Researcher: The target is SoxXA-binding protein: MKMKKTIFFALLCVLSVSLVYADNNQSMESDQMIKKAQATNKIAIKLKNEWRDTRKLIKSAKKAHANKDYAKALELAEEALNQATMAVEQHNSQKDKYRFLDGYEKY

The starting binder is a nanobody, numbered sequentially rather than by an antibody scheme: EVQLQASGGGLVQAGGSLRLSCAASRSLENFLLMGWYRQAPGKQRELVASIFVNYYINYPDSVKGRFAISRDNAENTVYLQMNSLKPEDTAVYYCNTIDIDGISFWGQGTQVTVSS

Folding the sequences together gives this model.
């Protein structure tokens, strides 16, 4: 009887710590993805090739993160990062423009 | 302050292979975009390969299918595997990164010479 109650209480404590740890990891992962998307989109803006929806996706990802919907925040931030990446790549593929990565200084 | 150390260049016969390495002084997770550029004498610097923070990769047609960029986060190193080398690939090769603040960093060049 005593040993079963002690094991049960120990299992509840381990489970509680695991849930908090998982929540913190999801919060950090989605926050880092939002930061990456925003920073990549700033490159697209400097190249004057920002895509239409990317800022809205970033804003929506931040709102989802603030509401602790970390799965949604991550999904939206990943799409924003994909769009920002494509915008930068679209600009860089214009061969007659000489769009070096160091061309941020020239452009 | 990011330092990039490019290495692995050399002399190789046409059809041969080389692997270039670019060791970064910081974790690669700090970079939004990493790439390799080359410059032949009398020509402008051109993109050879790029890899974004989301692992999207781009190659120009002149190297597509022959070159492969990759990254090793544990060793803070970006690689360029160059296969089926041609004399036209002769150039000085540079690695470049753009950090999360949009600041561009360049490594020293490494010479690649492909003899016919």
């Amino acid at each position: 009887m005593k040993m079963k109650k002690t094991i049960f209480f120990a299992l509840l404590c381990v489970l509680s710590v695991s849930l908090v740890y998982a929540d913190n990891n999801q919060s950090m992962e989605s926050d880092q993805m939002i930061k990456k998307a925003q920073a990549t989109n700033k490159i697209a803006i400097k190249l004057k090739n920002e895509w239409r929806d990317t800022r809205k996706l970033i804003k929506s990802a931040k709102k989802a993160h603030a509401n602790k919907d970390y799965a949604k925040a991550l999904e939206l931030a990943e799409e924003a990062l994909n769009q920002a990446t494509m915008a930068v790549e679209q600009h860089n593929s214009q061969k007659d423009k000489y769009r070096f990565l160091d061309g941020y200084e020239k452009y | 302050e990011v330092q990039l150390q490019a290495s692995g260049g050399g002399l190789v016969q046409a059809g041969g292979s080389l692997r270039l390495s670019c060791a970064a002084s910081r974790s690669l997770e700090n970079f939004l975009l990493m790439g390799w550029y080359r410059q032949a004498p009398g020509k402008q610097r051109e993109l050879v390969a790029s890899i974004f923070v989301n692992y999207y990769i781009n190659y120009p047609d002149s190297v597509k299918g022959r070159f492969a960029i990759s990254r090793d986060n544990a060793e803070n190193t970006v690689y360029l595997q160059m296969n089926s080398l041609k004399p036209e690939d002769t150039a000085v090769y540079y690695c470049n990164t753009i950090d999360i603040d949009g600041i561009s960093f360049w490594g020293q060049g490494t010479q690649v010479t492909v003899s016919s």

Where do they meet?

Modeller: At a mostly helical site. The binder's CDR2 covers target K36, L81, T85, M86, V88 and E89, while CDR1 reaches target A39 and I43. Binder L33, Y37, N96 and I98 gather around target L101. All structures and effects here come from comparing computed predictions, not from measurement.

Researcher: In CDR2, S50 grazes target E89, and Y56 lies against target T85, M86 and E89. Would S50Y+Y56M be a stronger or weaker candidate?

Modeller: Neither; it is predicted to be about equivalent, so the starting design stays. Y50 hydrogen-bonds to target N92 and touches target L101, while M56 keeps tyrosine's partners. The pose shifts, and binder I100 meets target K35. A gain at one position could be hiding a loss at the other.

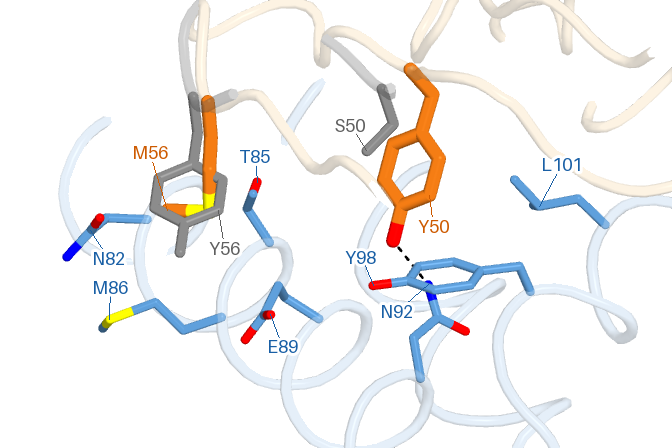
S50Y+Y56M near target T85, M86, E89, N92 and L101, with old side chains gray, new ones orange and target residues blue. These views use one predicted model apiece and draw its polar contacts as dashes; a bond that most other predictions lack is treated as absent in the text.

Researcher: F52Y+Y56H changes that tyrosine along with CDR2's F52, which rests on target T85 and V88. Better, worse or tie?

Modeller: Worse, in the prediction, with no reliable pose. Both rings become more polar, which may suit the nonpolar parts of this helix poorly.

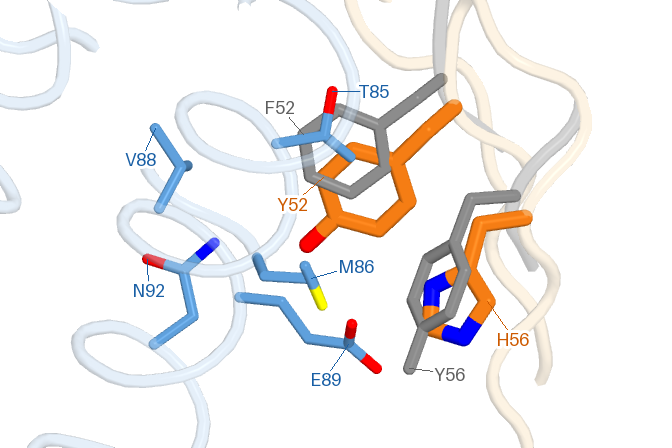
F52Y+Y56H beside target T85, M86, V88 and E89.

Researcher: CDR2's N54 touches target L81 and hydrogen-bonds to target T85; CDR3's D101 has no stable contact. I need something at least as good as the start. Does N54D+D101Y clear that bar?

Modeller: No, it is predicted to fall short, and its placement is uncertain. Aspartate loses the amide's hydrogen-bond donor and puts charge beside a leucine, but D101Y could also be responsible.

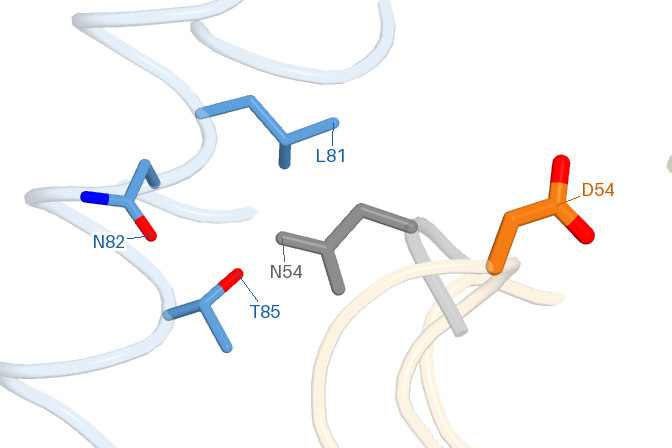
N54D laid onto the earlier pose, near target L81, N82 and T85.

Researcher: N54F+I100T replaces the same asparagine and CDR3's I100, which skims target K35 and A39. Good idea or bad?

Modeller: Bad; predicted binding drops sharply, leaving no trustworthy pose. Phenylalanine is bulky and cannot keep the hydrogen bond to target T85. Both mutants at 54 are consistent with a need for the small amide, though neither isolates it.

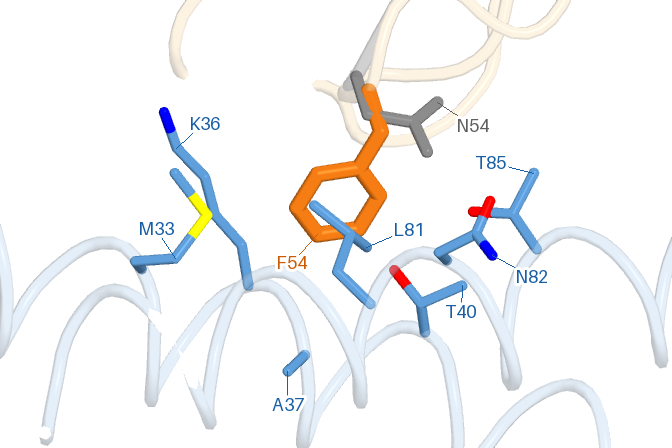
N54F laid onto the earlier pose, among target K36, T40, L81 and T85.

Researcher: CDR2's N58 hydrogen-bonds to target E89, which binder Y56 also touches. Is Y56E+N58Q stronger or weaker?

Modeller: Much weaker, the prediction suggests, with no settled pose. Glutamate may repel target E89, and the longer glutamine may misplace the hydrogen bond.

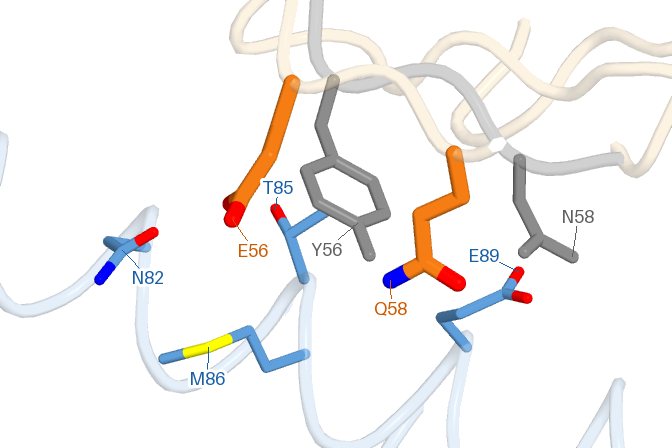
Y56E+N58Q beside target T85, M86 and E89.

Researcher: Y56F alone keeps the ring that covers target T85, M86 and E89. How would you tag it?

Modeller: Worse, as modelled, and without a dependable pose. Only the hydroxyl is removed, so it appears to matter here, although the starting contacts show no hydrogen bond to explain why.

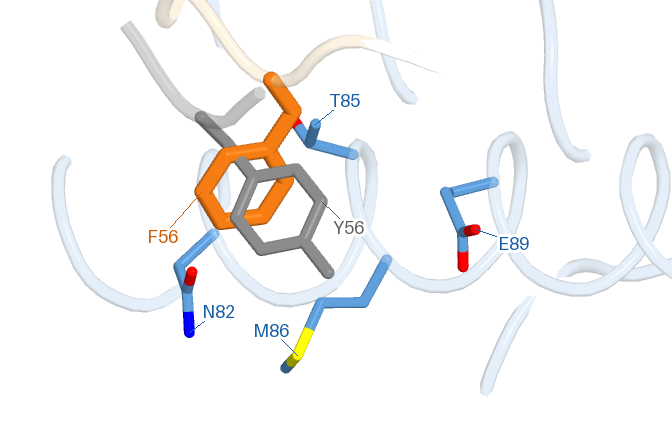
Y56F beside target N82, T85, M86 and E89.

Researcher: F52L+S104T changes the ring on target T85 and V88, plus a CDR3 serine that brushes target D102. Does it at least match the start?

Modeller: No, it falls far short in the prediction, and no clear pose emerges. Leucine is still hydrophobic but may not replace the broad, flat ring. The effect of S104T cannot be separated.

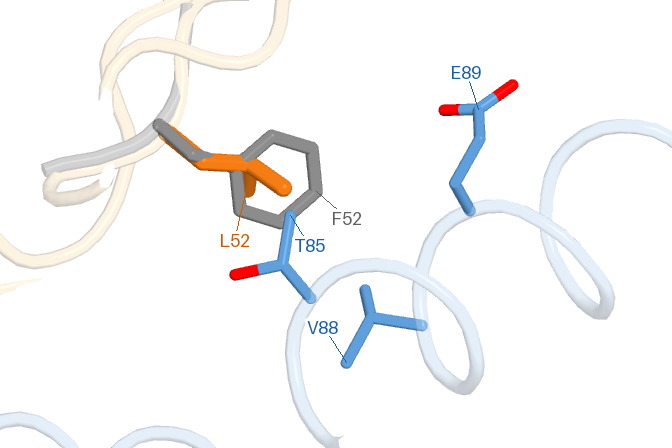
F52L laid onto the earlier pose, near target T85, V88 and E89.

Researcher: CDR1's L32 sits on target A39 and I43, and CDR3's N96 on target L101. Is L32N+N96L a good idea?

Modeller: A bad one; expected binding falls steeply, and the pose is unresolved. A polar amide probably suits that nonpolar patch poorly, while leucine at 96 might disturb the fit around target L101.

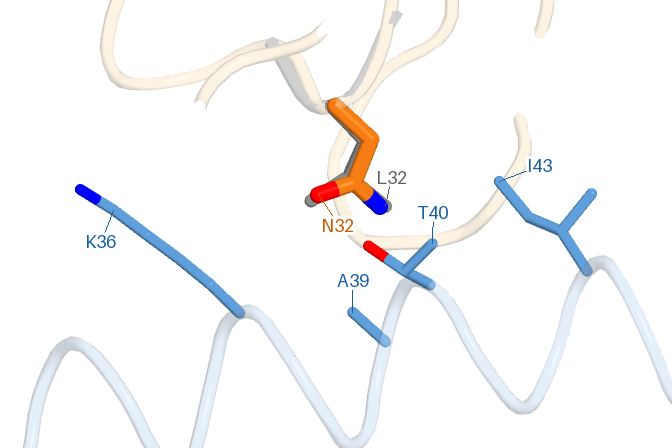
L32N laid onto the earlier pose, near target K36, A39, T40 and I43.

Researcher: Binder D101 has no lasting partner on the target. Would D101A alone be stronger or weaker?

Modeller: Weaker, by prediction, with no reliable placement. The contacts don't explain it; perhaps the aspartate helps shape CDR3.

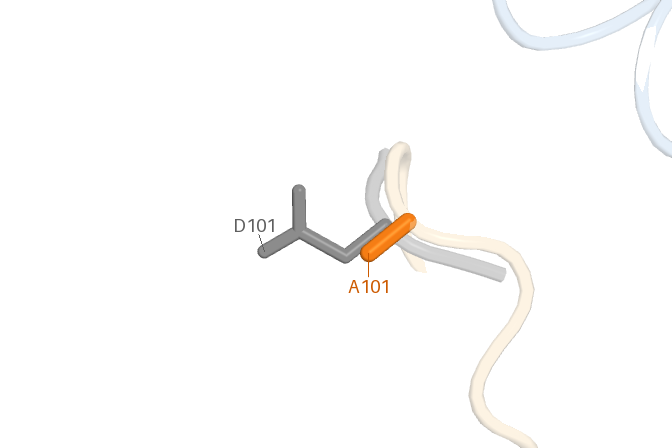
D101A laid onto the earlier pose, with no target residue close enough to draw.

Researcher: Back to the tyrosine over target T85, M86 and E89. Is Y56P better, worse or a tie?

Modeller: Worse, as computed, and the pose is uncertain. Proline removes the aromatic surface and constrains the backbone, either of which could unsettle CDR2.

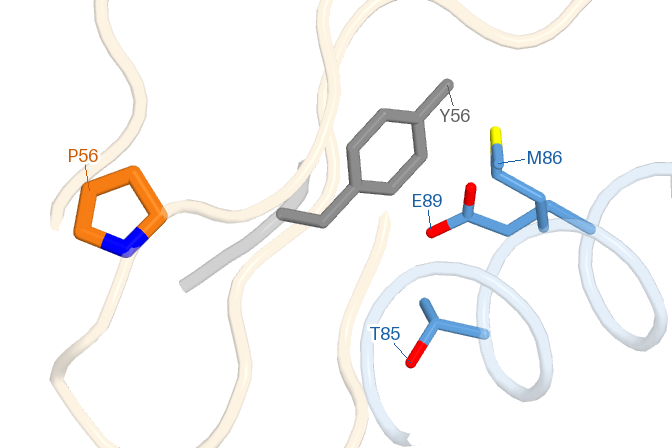
Y56P beside target T85, M86 and E89.

Researcher: CDR1's L33 touches target L101, and binder I100 skims target K35 and A39. Does L33I+I100L clear the bar set by the start?

Modeller: Yes, and it is predicted to surpass it, becoming the best design so far. Both mutations carry forward. I33 still touches target L101, and L100 only grazes target A39. Different branching may improve the fit, but the contacts hardly change and neither mutation can take sole credit.

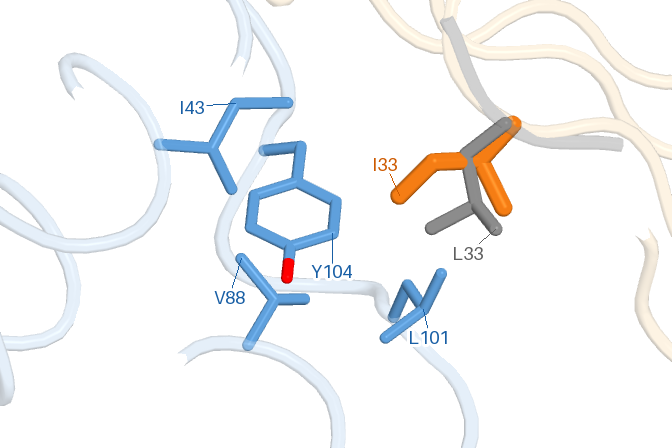
L33I among target I43, V88, L101 and Y104.

Researcher: In that design, binder S104 rests against target E105. S104E: good idea or bad?

Modeller: Neither, really. Predicted binding holds about steady, so serine stays. The pose shifts and glutamate forms a salt bridge with target R99. The cost of taking those charges partly out of water may cancel the benefit.

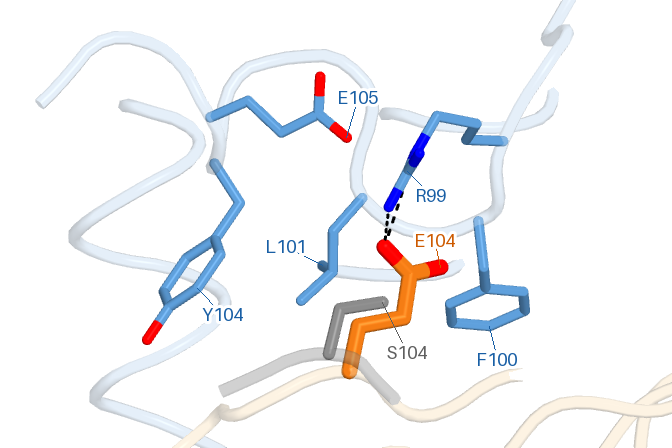
S104E near target R99, L101 and E105.

Researcher: Y56I+L100I replaces the tyrosine on target T85, M86 and E89 and reverts the leucine grazing target A39. Stronger or weaker?

Modeller: Far weaker in the prediction, with no convincing pose. Isoleucine may lack the reach to span those helix residues, and the reversion may contribute.

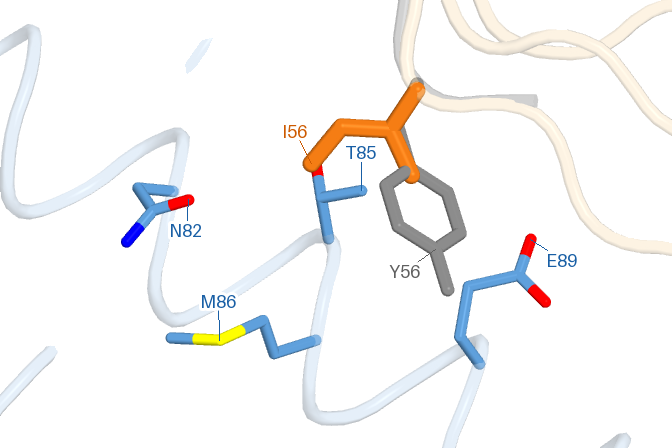
Y56I beside target N82, T85, M86 and E89.

Researcher: Binder N58 both presses against target E89 and hydrogen-bonds to it. Which tag does N58S get?

Modeller: Better, by a large predicted margin, so it joins the best design so far. Serine keeps the hydrogen bond without the packing contact. Its short hydroxyl side chain may satisfy target E89 with less crowding, which would also fit the poor result of the mutant carrying the longer glutamine.

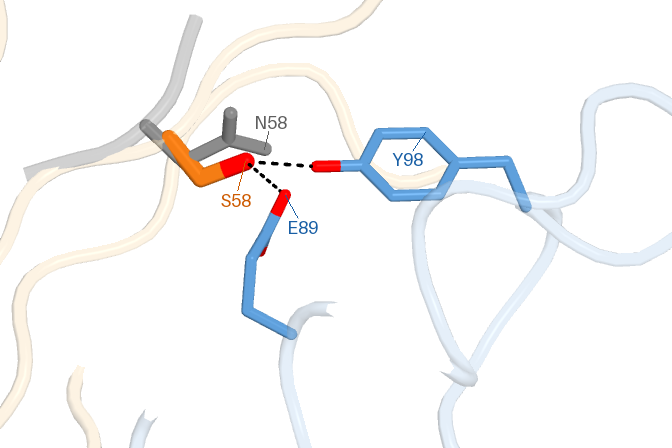
N58S near target E89 and Y98.

Researcher: Neither CDR2's Y59 nor CDR3's D101 holds a steady contact. Does Y59E+D101G measure up to the new best design?

Modeller: No, it is predicted to fall far below. The pose shifts: E59 still has no stable partner, G101 brushes target I43, and binder N54 gains a hydrogen bond to target N82. Those contacts don't explain the loss, which might come from poorer support for the loops.

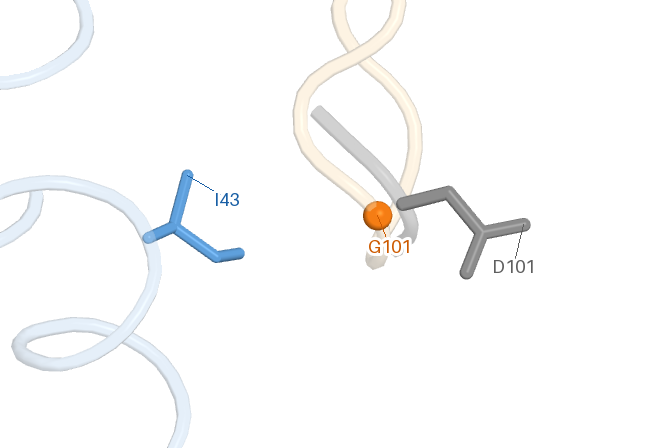
D101G near target I43, with the old binder laid onto the new pose.

Researcher: F52Q alone replaces the ring on target T85 and V88. Good or bad for binding?

Modeller: Bad; modelled binding drops heavily. In a different pose, glutamine hydrogen-bonds to target N82 and touches target T85, but loses target V88. Together with the tyrosine and leucine mutants, this suggests that 52 needs a wholly nonpolar ring.

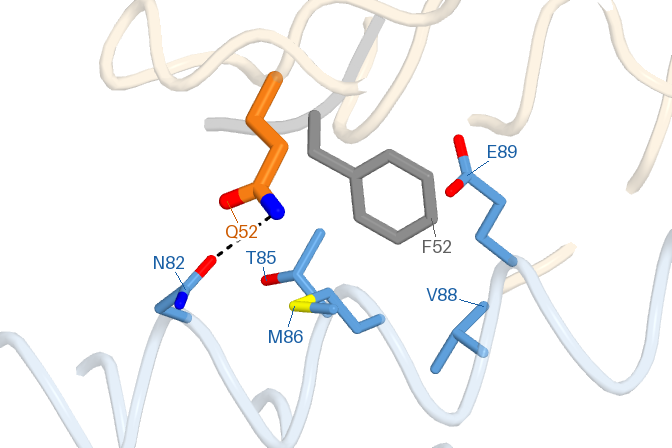
F52Q beside target N82, T85 and V88.

Researcher: Would Y56T, at the position spanning target T85, M86 and E89, make a stronger or weaker candidate?

Modeller: Weaker, according to the prediction. Of those three, threonine reaches only T85. Binder F52 and S58 now lean on target E89, but apparently cannot make up for the lost coverage.

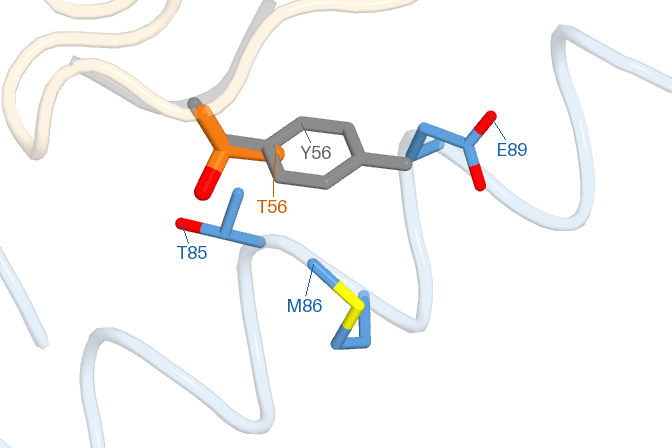
Y56T beside target T85, M86 and E89.

Researcher: CDR1's E29 just reaches target K36, and CDR3's G102 just reaches target Y104. Is E29D+G102V better, worse or tied?

Modeller: Better, as predicted, and both are kept. D29 still only grazes target K36, while V102 settles against target I43. Binder Y37 also picks up contact with target L101, and binder W106 with target D102. Valine's added hydrophobic contact is a plausible cause, but no mutant separates it from E29D.

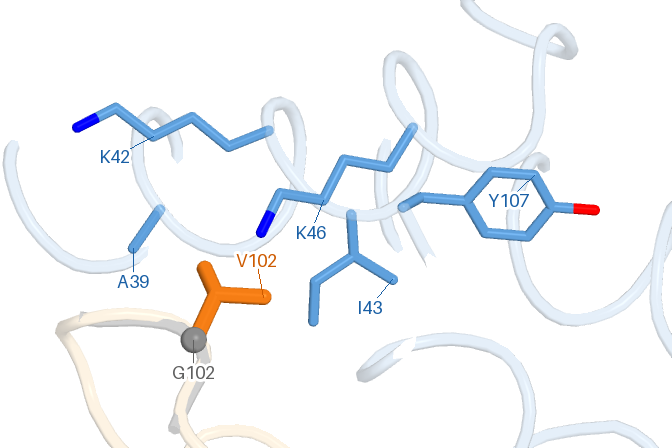
G102V near target A39, K42, I43 and K46.

Researcher: Which design is best overall?

Modeller: The one carrying E29D+L33I+N58S+I100L+G102V, predicted to be far better than the start, with a confidently modelled interface: EVQLQASGGGLVQAGGSLRLSCAASRSLDNFLIMGWYRQAPGKQRELVASIFVNYYISYPDSVKGRFAISRDNAENTVYLQMNSLKPEDTAVYYCNTIDLDVISFWGQGTQVTVSS

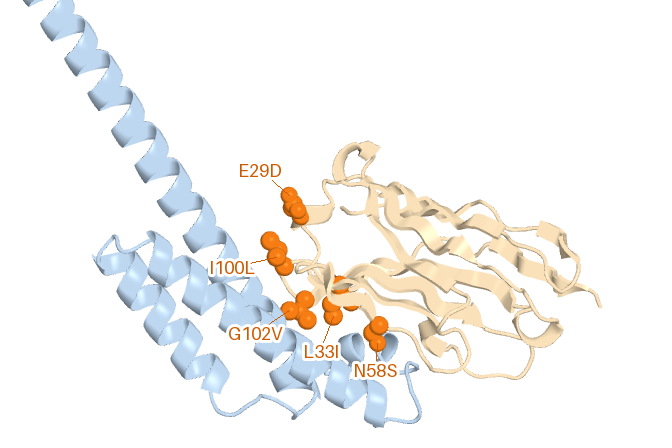
The whole final complex, with the target pale blue, the binder pale orange and side chains that differ from the start as orange spheres.

Researcher: So what does this target want from a binder?

Modeller: The predictions favor a CDR2 closely fitted to the target helix running from L81 to E89. That means phenylalanine at 52 over target T85 and V88, tyrosine at 56 across target T85, M86 and E89, and probably asparagine at 54 to bond with target T85. Serine at 58, a small hydrogen-bond donor to target E89, gives the clearest single gain.

Elsewhere they favor aliphatic side chains: binder L32 on target A39, binder I33 and V102 on target I43, and binder I98 on target L101. The evidence for those preferences is less direct, coming from paired mutations or contacts alone. Framework residues Y37, Q44, L47, P60 and W106 complete the interface along the target stretch from Y98 to E105.

They disfavor shrinking binder F52 or making it polar, and replacing binder Y56, where only methionine paired with S50Y holds level. Every mutant that replaces binder D101 also fares worse, so a residue without contacts is not necessarily free to change. Nor is a new hydrogen bond or salt bridge enough to improve predicted binding: the mutants that gain one while moving the pose do no better than tie.